A binder at this site has to cover nonpolar side chains on the target (I55, V71, V74) while accommodating the acidic ones around them (E45, E54, D68) and the polar backbone of nearby loops. The target is a bacterial deazaflavin-dependent oxidoreductase of the nitroreductase family, and the binder is a nanobody. All structures and outcomes here come from computation, not measurement.

Target sequence: MPVRAMAAGSGRDHSAGLRSAAMTNESSQESSQKGLSQKVEMEWETPSHDQIIEISRGHVMGMEMSDDDAVWCVAGMHHVLLHTIGRRSGDEHKVALPFWRDADGHRIVVGSFAGSTSDPSWVLNLRNREANPRVKVRIQGGMFWSEHVVLDGGPERDALWAALLEDRAWYADYQAKTDRVIPLVRLAETEAITD

Starting nanobody: QVQLVESGGGLVQPGGSLRLSCAASGFSIRGSFMIWVRQAPGKGPEWIAYILGPVSFIRDDSTKGRFTISRDNAKNTLYLQMTSLKPEDTALYYCARLDLYANYKAYRGPGTQVTVSS

Computed backbone of the complex, before any changes:
Amino acid sequence: MPVRAMAAGSGRDHSAGLRSAAMTNESSQESSQKGLSQKVEMEWETPSHDQIIEISRGHVMGMEMSDDDAVWCVAGMHHVLLHTIGRRSGDEHKVALPFWRDADGHRIVVGSFAGSTSDPSWVLNLRNREANPRVKVRIQGGMFWSEHVVLDGGPERDALWAALLEDRAWYADYQAKTDRVIPLVRLAETEAITD
Amino acid sequence: QVQLVESGGGLVQPGGSLRLSCAASGFSIRGSFMIWVRQAPGKGPEWIAYILGPVSFIRDDSTKGRFTISRDNAKNTLYLQMTSLKPEDTALYYCARLDLYANYKAYRGPGTQVTVSS
């Protein structure tokens, strides 16, 4: 479905790091989730996969047009713009993903796809190490190459999953919808990209 | 407490214009993924526009360039400007906060009825 994007440009330089309000927002996000459950929510049908893709494409366009905190820190979660090379097409693909920081400060992105029975395409692309030996990651105000690690299972994945659920309990609901083990991906900052 | 209250609907002739408002309280709409959705009789909900921070998107295939979404952060109010209204625009219009990255649940208002009839 076609959409029109309107942007109010921001010239803010983000290379100096994240704003402190974003770090506070992760804690506020958890409180806001609990507070939201106390209001009457009118039933609304879950968007289709096509609608989710269209909405996510709009978010990517917003991130490309603006360094505004409202675009890069959505619902109290900081995001990256992940670039992958399509495993079949060879084309560059872009996706906006919230990240979570583990105890060592590493950025973790989650292949939940809202509890779908299939892994999202960006995970499949990352597993193709020939096409994606490293990937470009854009953050608010910067970019880096990442020799990413896909954690499909095992003790390390399970430990990170347990810690993630303590901060972001809703991922348990996604896991309950599927038999697949939802993968985690560590996006280590391997090499800064300076233009 | 989180609330959304829509207003500005009503009966309008084809070709007319309406400006819908969505007053929010209990959270800041500036940092939220906000959408307008409409639901015509006998049909499922159709999202028509959304706004996030300084950027907005309108579903052109449904609105054919006749609708504009905007926000007044000081009043914590979301708007939908509709022009050149047609009978097929008749629907219940409501705004919602979409929790895109948690569970895709929406927190919506009761809606405002728009009826386009000659």

Numbering is sequential along each chain, with no antibody scheme. Each step ranks a variant against the baseline, the best design so far. Changes are always in the binder.

D99S, in CDR3, is predicted to be damaging. D99 has no lasting contact with the target, yet the serine variant cannot be placed with confidence. Contacts do not explain this, though the aspartate may help shape its own loop.

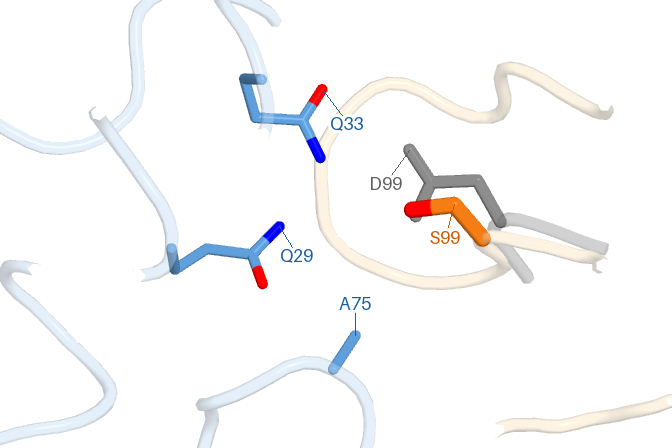
D99S overlaid on the baseline pose near target Q29, Q33 and A75, with the old side chain gray, the new one orange and target residues blue. Each close-up shows one of several predicted models, with close polar atoms joined by dashes; the text counts only contacts that most of the models share.

Y50F and S56D, both in CDR2, are predicted to be tolerated, leaving the baseline as it is. Y50 lies against target I55 and G58 and hydrogen-bonds to the G58 backbone, whereas F50 keeps only the G58 packing. Neither residue at binder position 56 engages the target steadily. The tyrosine hydroxyl appears dispensable.

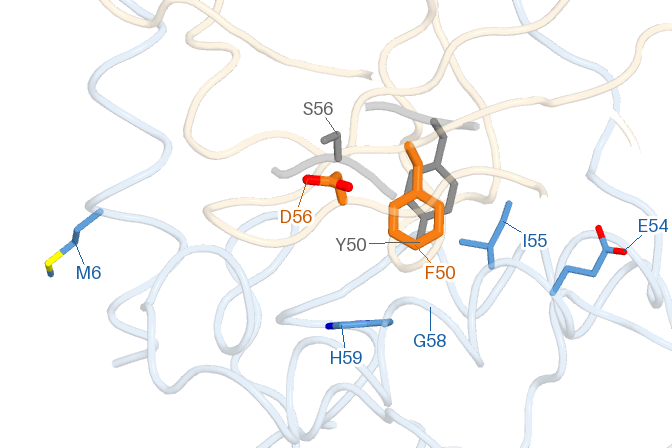
Y50F and S56D with target M6, E54, I55, G58 and H59.

S32Y, in CDR1, is predicted to be strongly advantageous and enters the baseline. Serine has no regular partner, but tyrosine reaches target A75. In the shifted pose, binder G31 forms a backbone hydrogen bond with A75 and binder F33 meets target H59 and V74, while binder Y101 leaves V74. The ring probably helps seat CDR1 against this target loop.

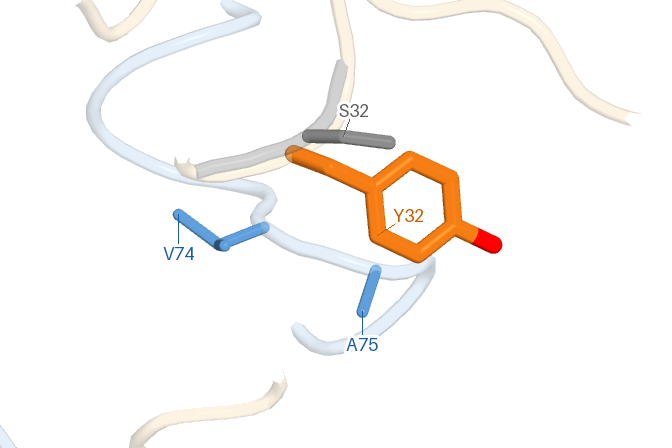
S32Y in the new pose, with target V74 and A75.

For Y32H in CDR1 with L52P in CDR2, the predicted effect is severely damaging. In the baseline, Y32 rests on target A75 and L52 sits among target H59, A70, V71 and V74, while the variant has no reliable pose. Histidine is smaller and more polar than tyrosine, and proline can distort a strand, so either could be responsible.

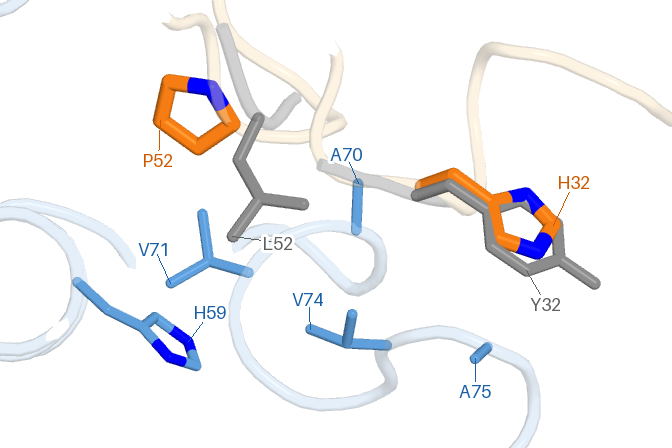
Y32H and L52P overlaid on the baseline pose, with target H59, A70, V71, V74 and A75.

The CDR2 change R59K is predicted to be tolerated, and is not carried forward. Both side chains form a salt bridge with target E54, which suggests that either positive group serves.

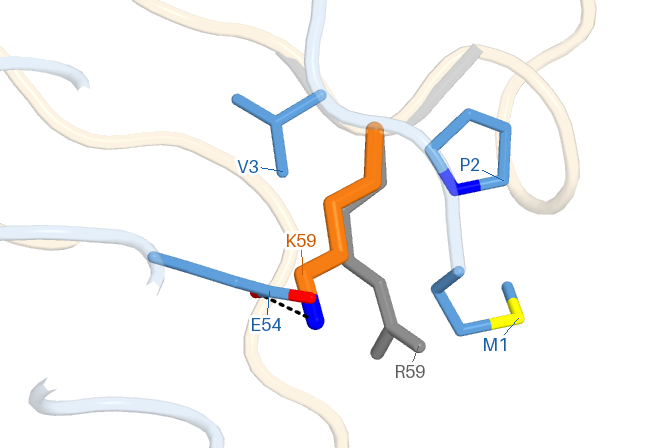
R59K in the new pose, with target M1, P2, V3 and E54.

In CDR3, Y104L is predicted to be neutral, so tyrosine stays. Y104 touches target I52, A114 and Y174, and leucine gives up I52. The aromatic ring seems to add little here.

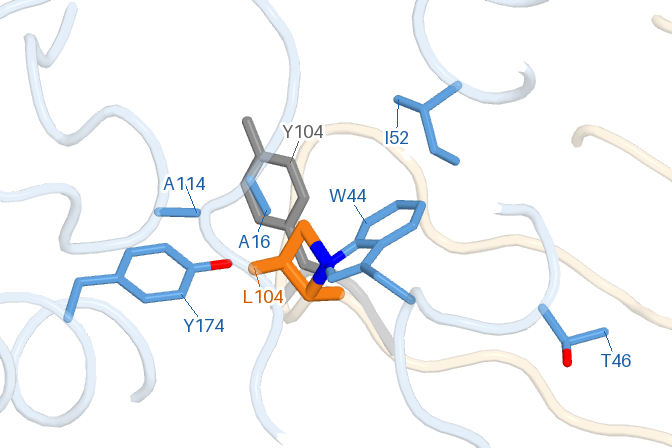
Y104L with target I52, A114, Y174 and neighbors.

L52T on its own is predicted to be damaging. Leucine fills the space among target H59, A70, V71 and V74, but threonine only grazes A70, and binder V37 loses target W44 as the pose moves. A short, polar side chain apparently cannot cover this largely nonpolar patch, and loss of that cover may also contribute to the L52P result.

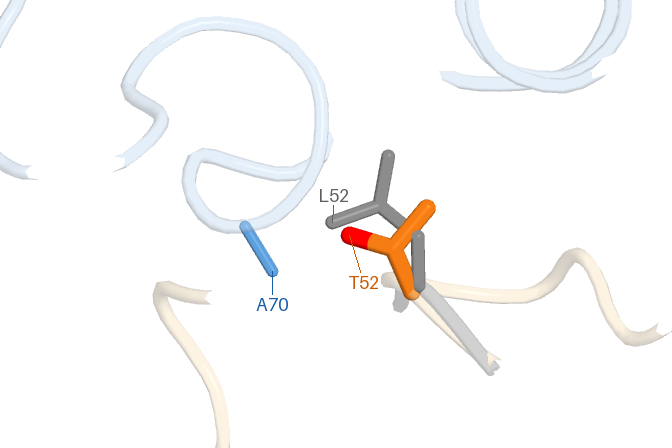
L52T in the new pose, with target A70.

A step to F57L, in CDR2, is predicted to be tolerated without displacing the baseline. Phenylalanine leans on target G58, and leucine settles against E54, one helical turn away. This position seems able to pack in more than one way.

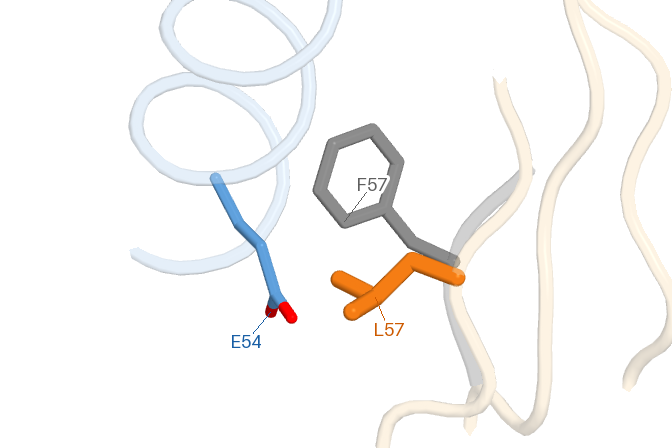
F57L in the new pose, with target E54.

N103R, in CDR3, is predicted to be neutral and is not kept. Asparagine brushes target Y174, while arginine lies against target W170. Arginine often pairs well with aromatic rings, but this contact brings no evident benefit.

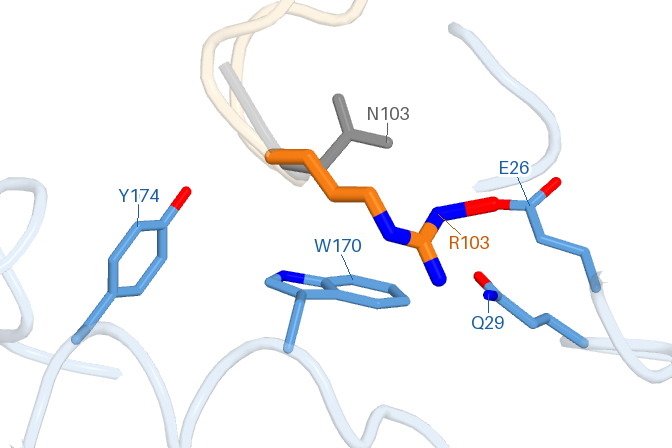
N103R in the new pose, with target E26, Q29, W170 and Y174.

S56Y, in CDR2, is predicted to be advantageous and joins S32Y in the baseline. Serine scarcely reaches target A5, whereas tyrosine packs against target M6 and pairs with it backbone to backbone. Target M42 passes from binder R108 to Y107, and binder V37 leaves target W44. Since aspartate here makes no steady contact, a large ring may be what stabilizes pairing with the target's N-terminal strand.

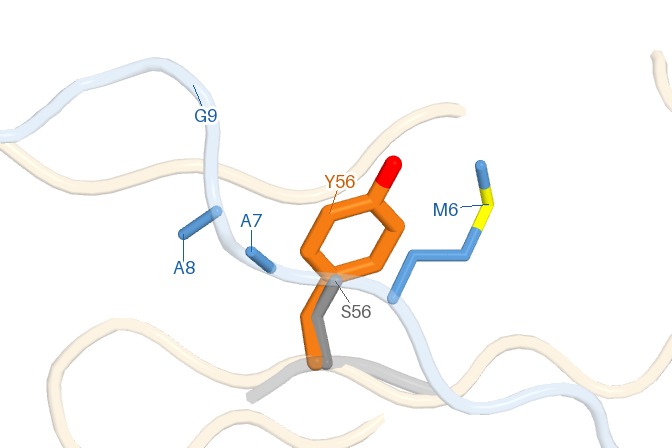
S56Y in the new pose, with target M6, A7, A8 and G9.

Together, the CDR3 changes Y101L and A106R are predicted to be damaging. Y101 hydrogen-bonds to target H59 and nestles against H59, H79 and P98. Leucine instead touches target M77, with its backbone bonding to target Y174. R106 replaces alanine's glancing contacts with packing and a salt bridge at target E45, and binder P54 loses target V71. Loss of the tyrosine's network is the likelier cost, but neither change is tested alone.

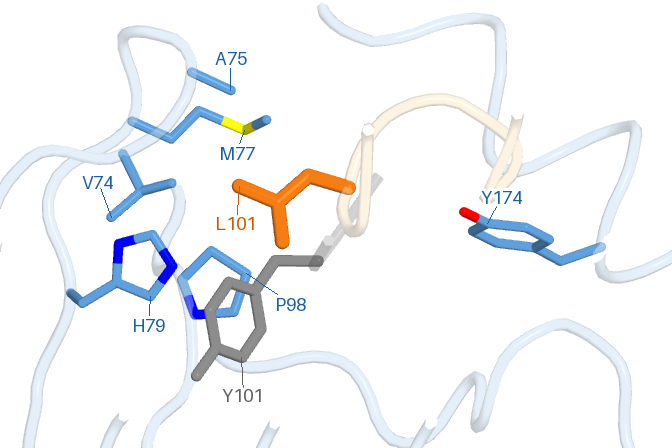
Y101L in the new pose, with target M77, H79, P98, Y174 and neighbors.

Combining G26H in CDR1 with Y50L in CDR2 is predicted to be damaging. Binder position 26 has no consistent target contact before or after. Y50 rests on target I55, which leucine hardly reaches. That points to the missing ring, although replacing glycine could also disturb CDR1.

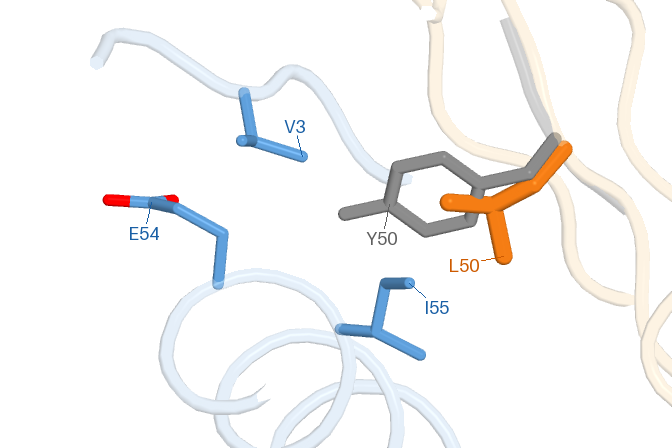
Y50L with target V3, E54 and I55.

The prediction for P54L, in CDR2, is that it is damaging. Proline fits against target D68 and V71, while leucine meets target A8. Binder Y50 gains a hydrogen bond to the target E54 backbone, but binder L52 loses target A70 and V71, and binder L98 loses target I55. The compact, rigid proline probably holds CDR2 where its neighbors can pack.

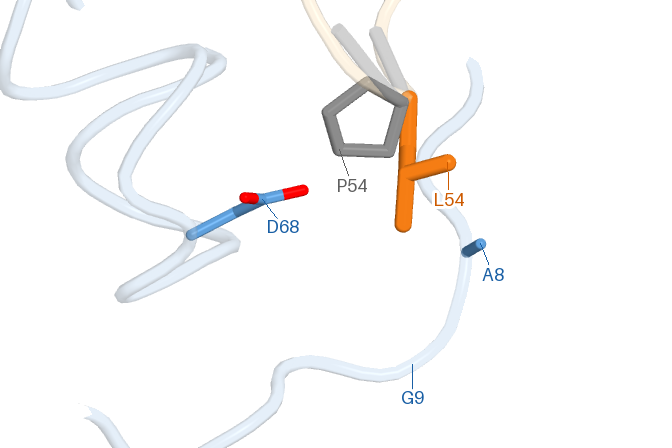
P54L in the new pose, with target A8, G9 and D68.

Y50Q alone is predicted to be damaging. Tyrosine's packing against target I55 dwindles to light contact with I55 and G58. Taken with the phenylalanine and leucine variants, this suggests that an aromatic ring suits this helix face better than a flexible polar or aliphatic side chain.

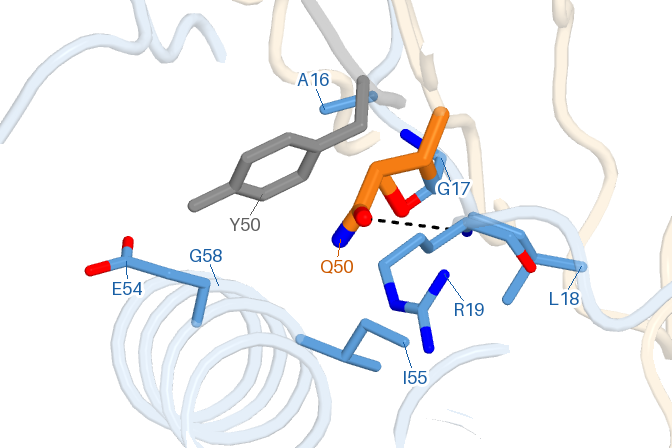
Y50Q with target E54, I55, G58 and neighbors.

Y104G with A106L, both in CDR3, is predicted to be strongly advantageous, and both enter the baseline. Glycine gives up tyrosine's packing against target I52, A114 and Y174, only skimming P47 and Y174. Where A106 grazes the target loop from E43 to P47, leucine packs against E45 and P47 and makes a backbone hydrogen bond with E45. Binder R108 gains a salt bridge to E45 and binder I35 reaches target I55, while binder P54 loses target V71. Glycine may free CDR3 to settle as leucine anchors it, but their contributions are not separated.

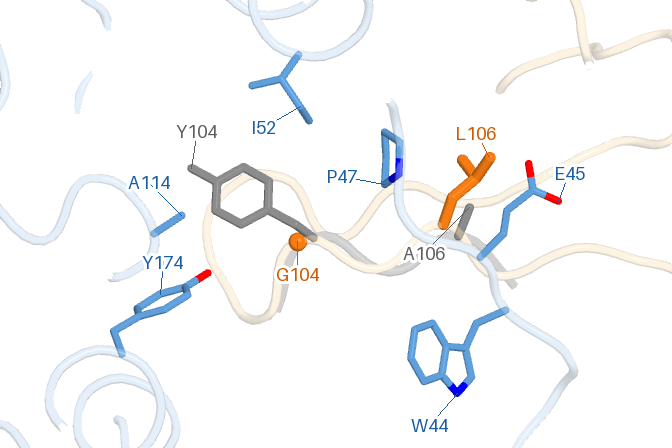
Y104G and A106L with target W44, E45, P47, I52, A114 and Y174.

L106I is predicted to be damaging, so leucine stays. Isoleucine keeps target P47 but loses the packing and backbone bond at target E45. Binder Y94 and R108 also lose their polar links to E45, and binder I35 leaves target I55, although the binder's G104 backbone gains a bond to target Y174. Branching next to the main chain probably hinders the close approach that backbone pairing needs.

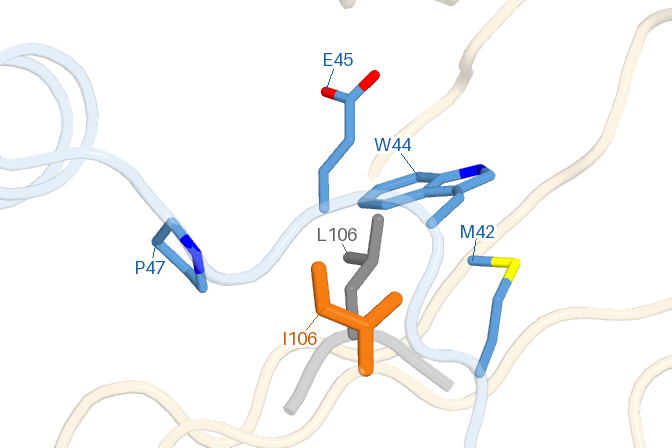
L106I in the new pose, with target M42, W44, E45 and P47.

The best design of the series carries S32Y, S56Y, Y104G and A106L. It ranks far above the start in the predictions, and its interface is modelled with confidence.

Final sequence: QVQLVESGGGLVQPGGSLRLSCAASGFSIRGYFMIWVRQAPGKGPEWIAYILGPVYFIRDDSTKGRFTISRDNAKNTLYLQMTSLKPEDTALYYCARLDLYANGKLYRGPGTQVTVSS

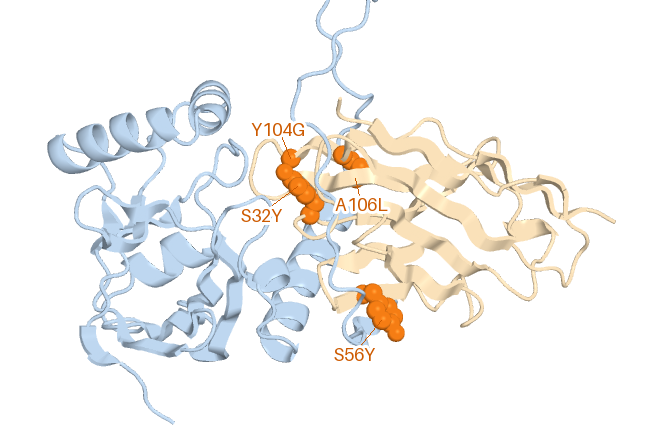
The whole final complex, with the target pale blue, the binder pale orange and side chains that differ from the start as orange spheres.

For this target, the predictions favor a nonpolar core flanked by backbone pairing. In the core, they favor an aromatic ring at binder position 50 against target I55, leucine at 52 against target V71 and V74, and proline at 54. At the edges, they favor tyrosine at 32 beside target A75, tyrosine at 56 along target M6, and leucine at 106, together with glycine at 104, by target E45 and P47. Binder D99 is best kept, and so probably is Y101 with its hydrogen bond to target H59.

There is more latitude at binder positions 57 and 103, and either arginine or lysine at 59 can meet target E54. The predictions disfavor nonaromatic residues at 50, threonine and possibly proline at 52, leucine at 54, and the β-branched isoleucine at 106.